# Tuning a minibinder against a PemK/MazF family toxin

The starting design is a 74-residue minibinder that lays its first helix across a type II toxin-antitoxin system PemK/MazF family toxin from Sporosarcina sp. BP05, with its second helix touching the target's C-terminal end. Every structure and binding effect described here is computed, not measured.

Target sequence: GRIVNVNYGENVGFEKNLTRPSIIVSVDSSNQSSGNVLVIPMTKKTNKAKGSRPFRLLKSQYLLLKSNYTGLAFDSVVQCEDIRSVSKARLGDLLDTVTEEDMKEIDKRLSYIIGL

Starting binder: QVFSAPKRLPYGKETYEQYLVLVLLLERFIDRLRREIESSGSDSERLEERLRRAEELFEYYYEKFIAAARANRD

Folding the sequences together gives this model.
Amino acid sequence: GRIVNVNYGENVGFEKNLTRPSIIVSVDSSNQSSGNVLVIPMTKKTNKAKGSRPFRLLKSQYLLLKSNYTGLAFDSVVQCEDIRSVSKARLGDLLDTVTEEDMKEIDKRLSYIIGL
Amino acid sequence: QVFSAPKRLPYGKETYEQYLVLVLLLERFIDRLRREIESSGSDSERLEERLRRAEELFEYYYEKFIAAARANRD
């Protein structure tokens, strides 16, 4: 589970508004043989509490604490429901690596999404 | 919540990408379940049932992925 910046814009370019930290979750063999990788985008915790709405996690979501990850500037919500395949060309800087403990929790959310 | 409504899926590349996501994700879970079953020294009936379900879903989405990939070539 490497955490990398991913460009989600229409064109391959690293514009800040369209770049989000994301977790690579596809297996290494597929990562080597495919031009695409499977990623889960993350958003700032504060984005989940916008307006008068209190902070809330959906069942498909999991919170990563910046205190556990030197590569994260903010507490970040992993949005497993937004999992997607992206071209390797969209991958930017390596920020960090998800701990085994956090990856187990993310896998639980992924299992929930696909009905396992 | 509102997400339970599925995203609209047009034919072509978007359908291909969604099936690719599910195929790759199921590959991850099948690989993990097989390793867990192999390392189990006791009755692994529950894990084997989960593996069977994951393999069924993989076959289903793999066939859709292949069909969508052929449609994209045309």
């Amino acid at each position: 589970g490497r955490i990398v910046n991913v460009n989600y814009g229409e064109n391959v370019g690293f514009e800040k508004n369209l770049t989000r930290p994301s977790i690579i979750v596809s297996v290494d063999s597929s990562n080597q043989s495919s031009g695409n990788v499977l990623v889960i985008p993350m958003t700032k915790k504060t984005n989940k509490a916008k307006g008068s709405r209190p902070f809330r996690l959906l069942k498909s979501q999991y919170l990563l604490l910046k205190s556990n990850y030197t590569g994260l500037a903010f507490d970040s919500v992993v949005q497993c429901e937004d999992i997607r395949s992206v071209s390797k060309a969209r991958l930017g800087d390596l920020l960090d690596t998800v701990t085994e403990e956090d990856m187990k929790e993310i896998d639980k959310r992924l299992s929930y999404i696909i009905g396992l | 919540q509102v997400f339970s409504a599925p995203k609209r899926l047009p034919y072509g590349k978007e359908t291909y990408e969604q099936y690719l996501v599910l195929v790759l994700l199921l590959e991850r879970f099948i690989d993990r379940l097989r390793r867990e079953i192999e390392s189990s020294g006791s009755d692994s009936e529950r894990l084997e049932e989960r593996l069977r379900r994951a393999e069924e879903l993989f076959e289903y989405y793999y066939e859709k992925f292949i069909a969508a990939a052929r449609a994209n070539r045309d």

On helix 1, binder V21 rests on target L38, I83, R84 and S85, and binder L24 also meets target L38. Binder L25, L26 and F29 cover a largely hydrophobic patch that includes target L110 and I114. Binder R28 and R32 form salt bridges with target D107, while R53 and A54 of helix 2 lie against target L116.

All mutations are in the binder. Each variant is built on and compared with the current lead, which is initially the starting design.

## Helix 1 around the target's D107

The first variant combines R28E and R53M, and its predicted affinity is lower. Binder R28 paired with target D107 and hydrogen-bonded to the backbone of target V25. Glutamate gives up both, reaching target S26, V27 and S30 instead. On helix 2, M53 still lies against target L116 but cannot keep arginine's hydrogen bond to the target G115 backbone. Either change could be responsible.

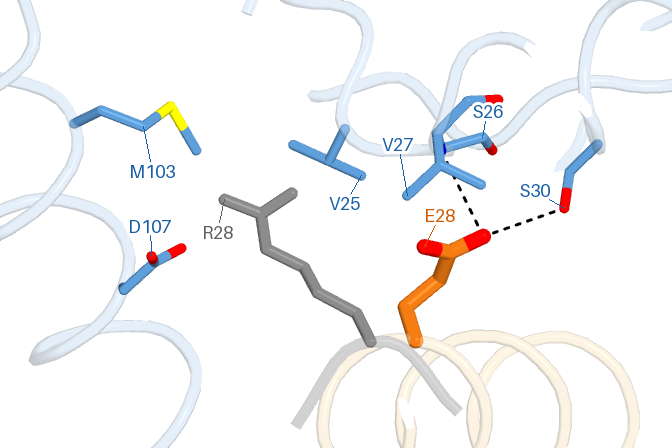
R28E near target V25, S26, V27, S30 and D107, with the old side chain gray, the new one orange and target residues blue. The close-ups each come from a single predicted structure, whose polar contacts are dashed; the text goes by what most predictions agree on, which may be fewer bonds.

With R32L and S44T, the modelled interface improves. Leucine only grazes target D107, where arginine made a salt bridge, and loop position 44 has no lasting target contact with either side chain. The contacts do not explain the gain, though they suggest that this salt bridge is dispensable. The variant becomes the current lead.

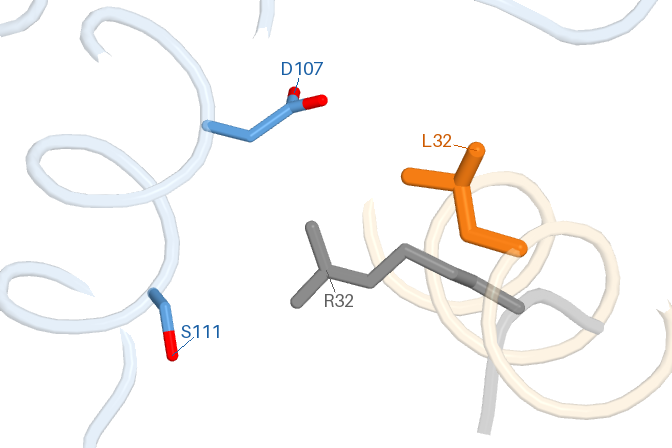
R32L beside target D107 and S111.

R28E on its own is strongly disfavored by the calculation. The salt bridge to target D107 and the hydrogen bond to target V25 disappear, leaving glutamate just brushing target V25 and S26. The binder shifts: its P6 reaches target I113, but its E27 and D31 come away from target V27. A negative charge near an aspartate is plausibly a poor substitute for a positive one.

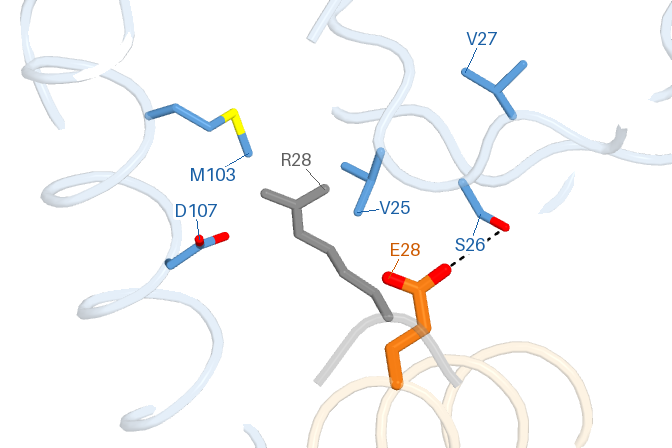
R28E among target V25, S26, V27, M103 and D107.

Pairing F3Q with L32F lowers predicted affinity. Binder F3, in the N-terminal loop, had a faint contact with target I83, as binder L32 did with target D107, and neither replacement holds a steady one. The pose moves and binder D31 leaves target V27, but which mutation causes this is unclear.

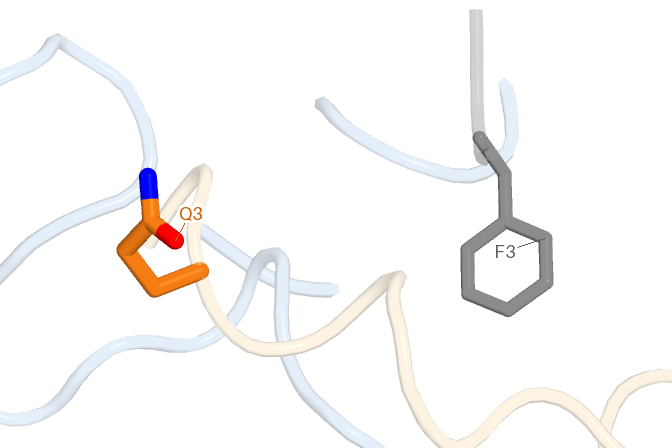
F3Q, with the old binder laid onto the new pose and no target residue close enough to draw.

The modelled interface deteriorates sharply with L25R and L32I. Binder L25 sat among target L38, I83, L110 and I114. In a different pose, arginine hydrogen-bonds to target S111 and lies along target I114 and G115, while binder I32 makes no steady contact. The likelier cause is the charge at position 25, which is hard to bury in a hydrophobic patch.

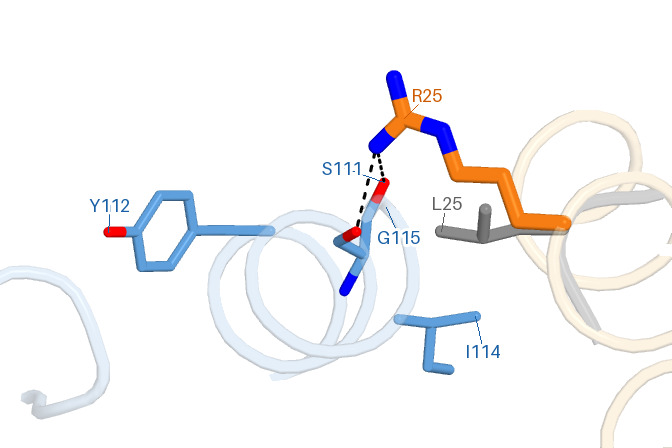
L25R near target S111, Y112, I114 and G115, with the old binder laid onto the new pose.

The single mutation R28Y raises predicted affinity. Tyrosine lies against target V25, S26 and D107 and hydrogen-bonds to that aspartate. Arginine's salt bridge and backbone hydrogen bond are gone, as are the contacts of binder E27 with target V27 and S30. A broad ring with a polar tip seems to more than compensate, and Y28 joins the current lead.

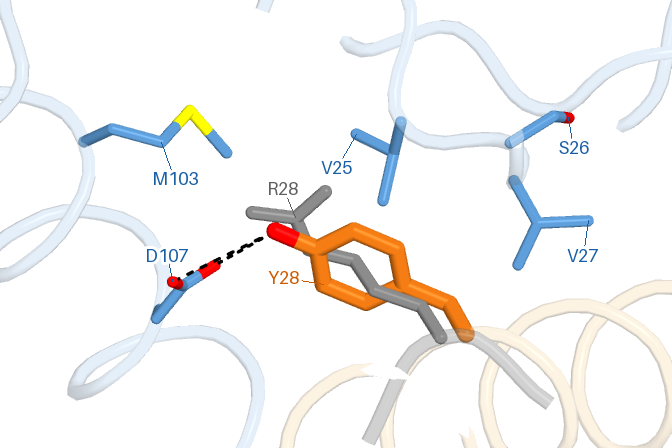
R28Y alongside target V25, S26, V27 and D107.

## The target's strands and the binder's N-terminal loop

L24R together with L25F gives much lower predicted affinity. Position 24 exchanges its hydrophobic contact with target L38 for a hydrogen bond to target S34. Binder F25 keeps target I83, L110 and I114 but also loses target L38, and binder Y28 no longer rests against target D107. Uncovering target L38 may be the cost, although the two mutations cannot be separated.

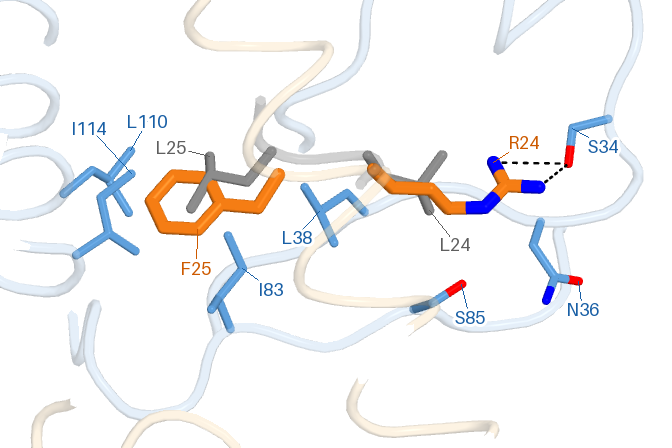
L24R and L25F near target S34, L38, I83, L110 and I114.

K7A and V21T leave predicted affinity about the same. Binder K7 lay against target Y112 and I113, whereas alanine scarcely reaches the latter. Threonine, shaped much like valine, keeps target L38, I83 and R84 and adds a hydrogen bond to the target S85 backbone. Elsewhere, binder R53 loses its bond to target G115. The changes may be minor or may cancel, and neither mutation is kept.

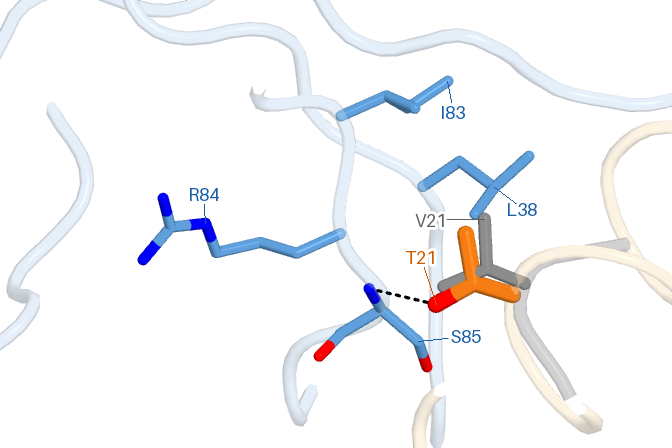
V21T against target L38, I83, R84 and S85.

The calculation is indifferent to R8Q with P10S. Binder R8 only skimmed target I113, and glutamine has no steady contact, nor does either residue at position 10. This stretch of loop appears to contribute little, and the current lead stands.

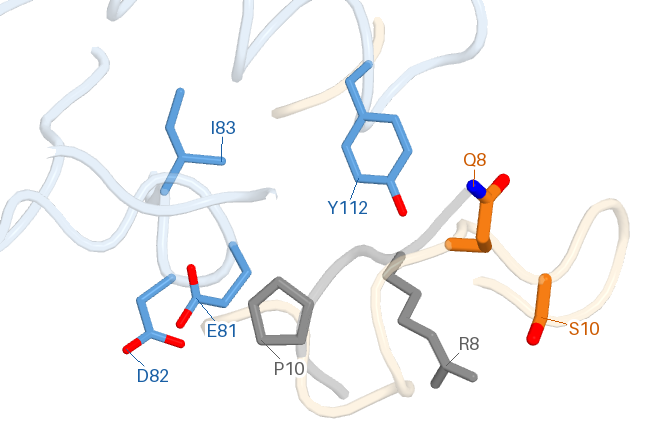
R8Q and P10S near target E81, D82, I83 and Y112.

## The middle of helix 1 and its flanks

A variant carrying L24M and F29L is favored by the calculation. The longer, flexible methionine keeps target L38 and also reaches target V37. Binder L29 holds target L110 and L116 but gives up phenylalanine's contacts with target D107, S111 and I114. Its neighbors gain: binder L25 now meets target I113, binder Y28 meets target L110, and binder L32 settles on target D107. Removing the ring may let the helix seat better, but the credit belongs to the pair, and both enter the current lead.

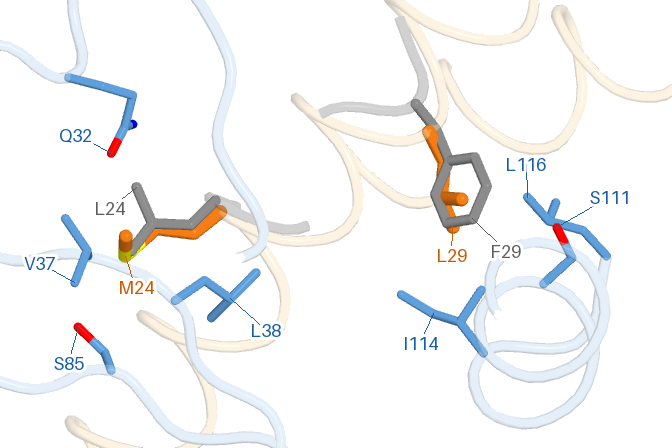
L24M and F29L with target V37, L38, S111, I114 and L116.

Y28W with R50F is heavily disfavored, and the calculation finds no reliable binding arrangement. Binder Y28 had spanned target V25, S26, V27, D107 and L110, while R50 on helix 2 only lightly touched target S111 and L116. Tryptophan may be too bulky here, but without a trustworthy pose that remains a guess, and R50F could contribute.

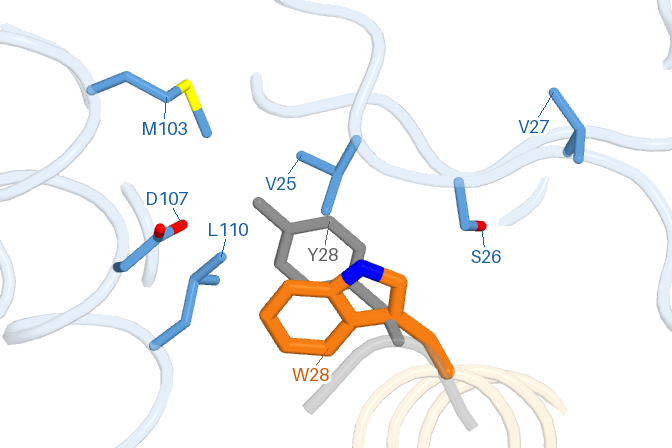
Y28W near target V25, S26, V27, D107 and L110.

Predicted affinity hardly moves with L20M and E27R. Binder L20 rested on target S85, while methionine only brushes target N36 and S85. Position 27 trades glancing contacts with target V27, S29 and Q32 for one with target N31, and binder Y28 slips off target L110. Even a charge reversal seems tolerated at this rim, but neither mutation is adopted.

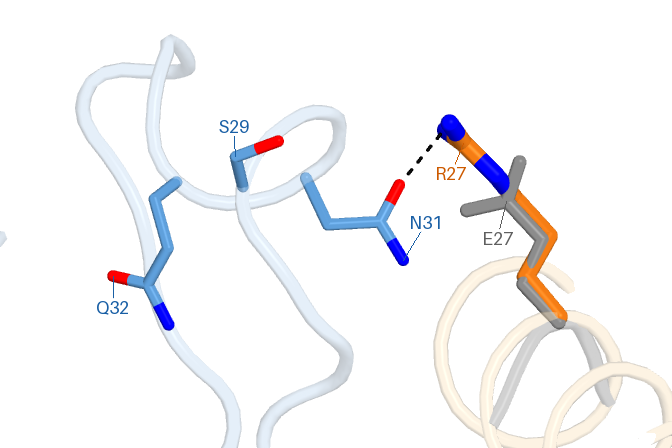
E27R beside target S29, N31 and Q32.

With F3M and Y28F, the modelled interface deteriorates. Position 3 has no steady contact before or after. Binder F28 touches the same target residues as tyrosine but lacks the hydroxyl that bonded to target D107, and a new contact between binder L57 and target L116 does not make up the difference. The missing hydrogen bond is the most plausible cause, though Y28F is not tested alone.

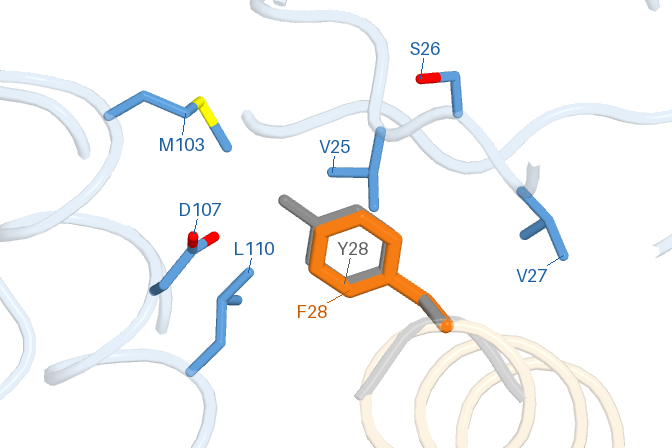
Y28F among target V25, S26, V27, D107 and L110.

## Helix 2, the strand face and the rim

R53K makes no appreciable difference to predicted affinity. In the current lead, arginine simply lies against target L116. Lysine does likewise and adds a hydrogen bond to the target G115 backbone, while binder F3 picks up target E81. These additions apparently count for little, and arginine stays.

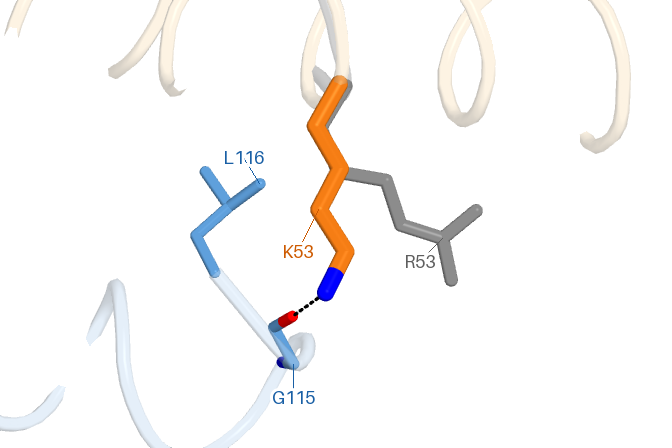
R53K next to target G115 and L116.

R8K is likewise neutral in the calculation and is not kept. It preserves the positive charge at a loop position where neither side chain steadily touches the target.

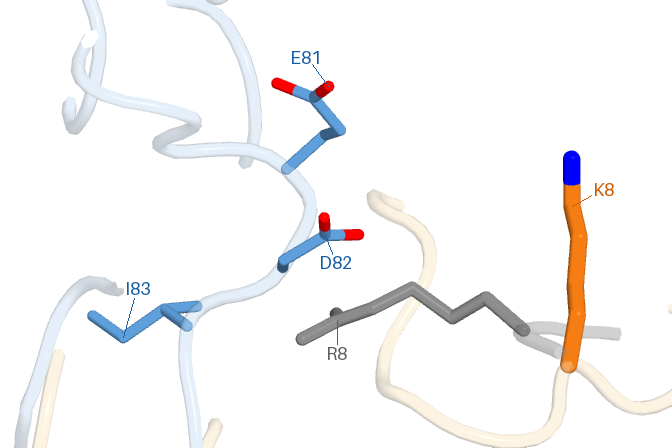
R8K near target E81, D82 and I83.

Combining F3P and V21T leaves the modelled interface about as good as before. Position 3 remains out of steady contact. Binder T21 again hydrogen-bonds to the target S85 backbone and keeps target I83 and R84, but this time loses target L38. The polar gain may offset the hydrophobic loss, and the current lead is unchanged.

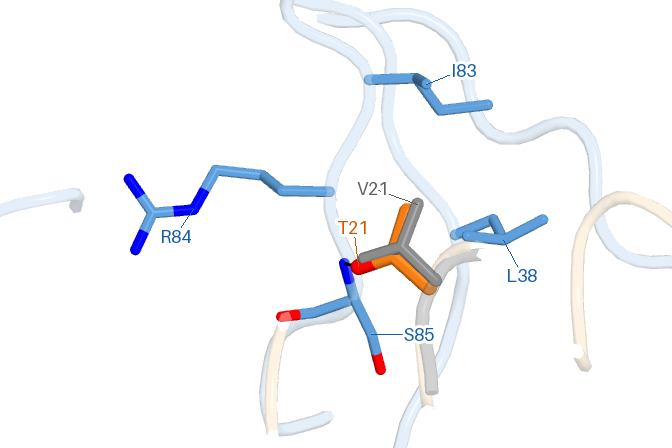
V21T with target L38, I83, R84 and S85.

Predicted affinity falls steeply with M24I and A54K. The shorter, branched isoleucine keeps target L38 but loses target V37, and lysine takes over alanine's place against target L116. The pose shifts, so binder L20, V21 and L22 lose target S85, I83 and I114 respectively, while binder L57 gains target L116. Either a stiffer side chain at 24 or extra bulk at 54 could be displacing the binder.

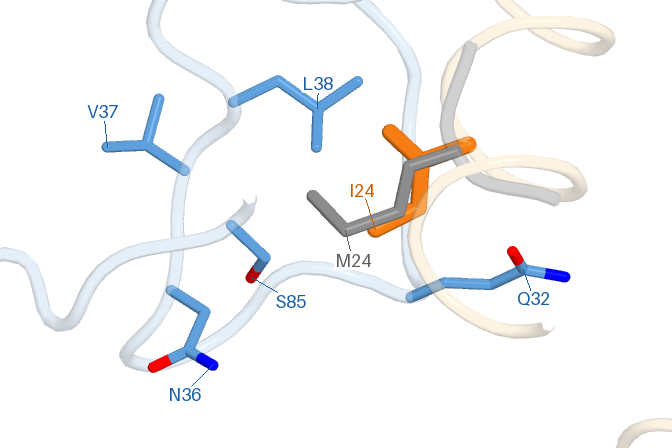
M24I near target Q32, N36, V37, L38 and S85.

The calculation shows no real preference for E27Q, so it is not carried forward. Glutamate grazed target V27, S29 and Q32, and glutamine grazes target S29 and N31. As with E27R, charge seems unimportant at this lightly engaged position.

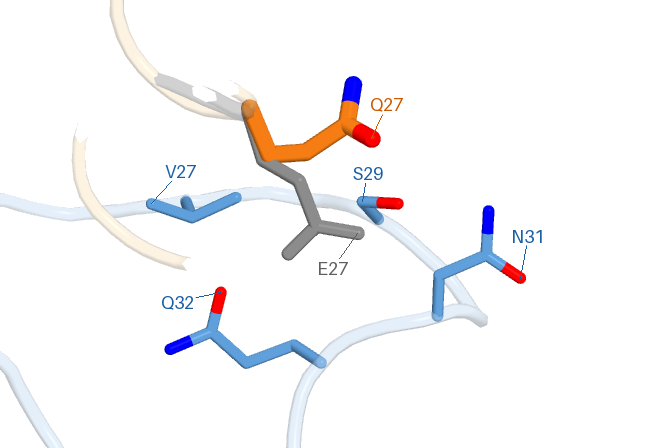
E27Q beside target V27, S29, N31 and Q32.

R8G leaves predicted affinity essentially unchanged and is also set aside. Arginine had no steady contact, and glycine only just approaches target E81, consistent with the other neutral variants at this position.

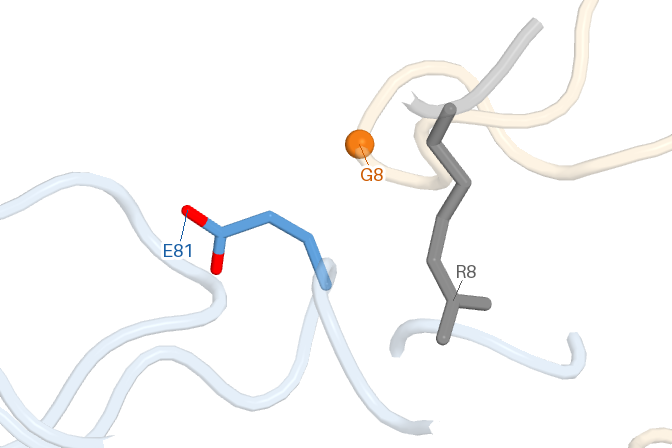
R8G near target E81, with the old binder laid onto the new pose.

## The complex as a whole

The best design overall carries L24M, R28Y, F29L, R32L and S44T. Its predicted affinity is far higher than that of the starting design, and its interface is modelled with confidence.

Final binder: QVFSAPKRLPYGKETYEQYLVLVMLLEYLIDLLRREIESSGSDTERLEERLRRAEELFEYYYEKFIAAARANRD

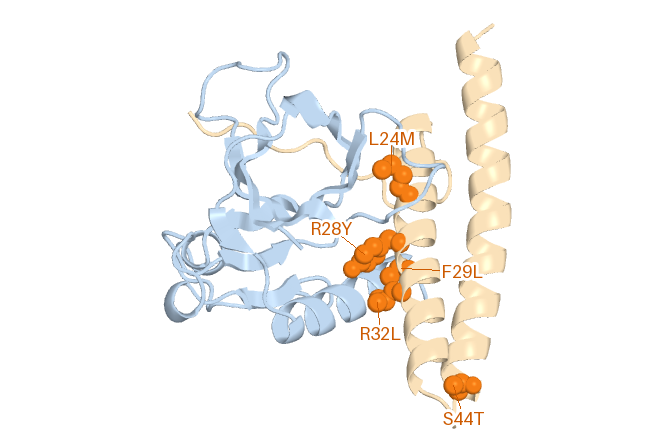
The whole final complex, with the target pale blue, the binder pale orange and side chains that differ from the start shown as orange spheres.

## What this target wants from a binder

The predictions favor a mostly hydrophobic helix face running from the target's strands to its C-terminal helix. Binder V21 covers target L38, I83, R84 and S85, with threonine tolerated in its place. Binder M24 reaches target V37 and L38, and binder L25 sits on target I83, L110, I113 and I114, supported by binder L22 and L26. Binder L29 covers target L110 and L116, and binder R53 and the small A54 also flank target L116.

The clearest computed preference is for tyrosine at binder position 28, with its ring against target V25 to V27 and L110 and its hydroxyl bonded to target D107. That aspartate does not appear to need a salt bridge, since the best design offers it only this hydrogen bond and nonpolar contact, including that of binder L32.

The calculations argue directly against glutamate at position 28. On the evidence of paired mutations, they also counsel against phenylalanine or tryptophan at 28, arginine or isoleucine at 24, arginine or phenylalanine at 25, phenylalanine or isoleucine at 32, and lysine at 54. Changes at binder positions 8 and 27, and R53K, make little predicted difference. Across these variants, close hydrophobic fit with a well-placed hydroxyl is favored over added polar contacts.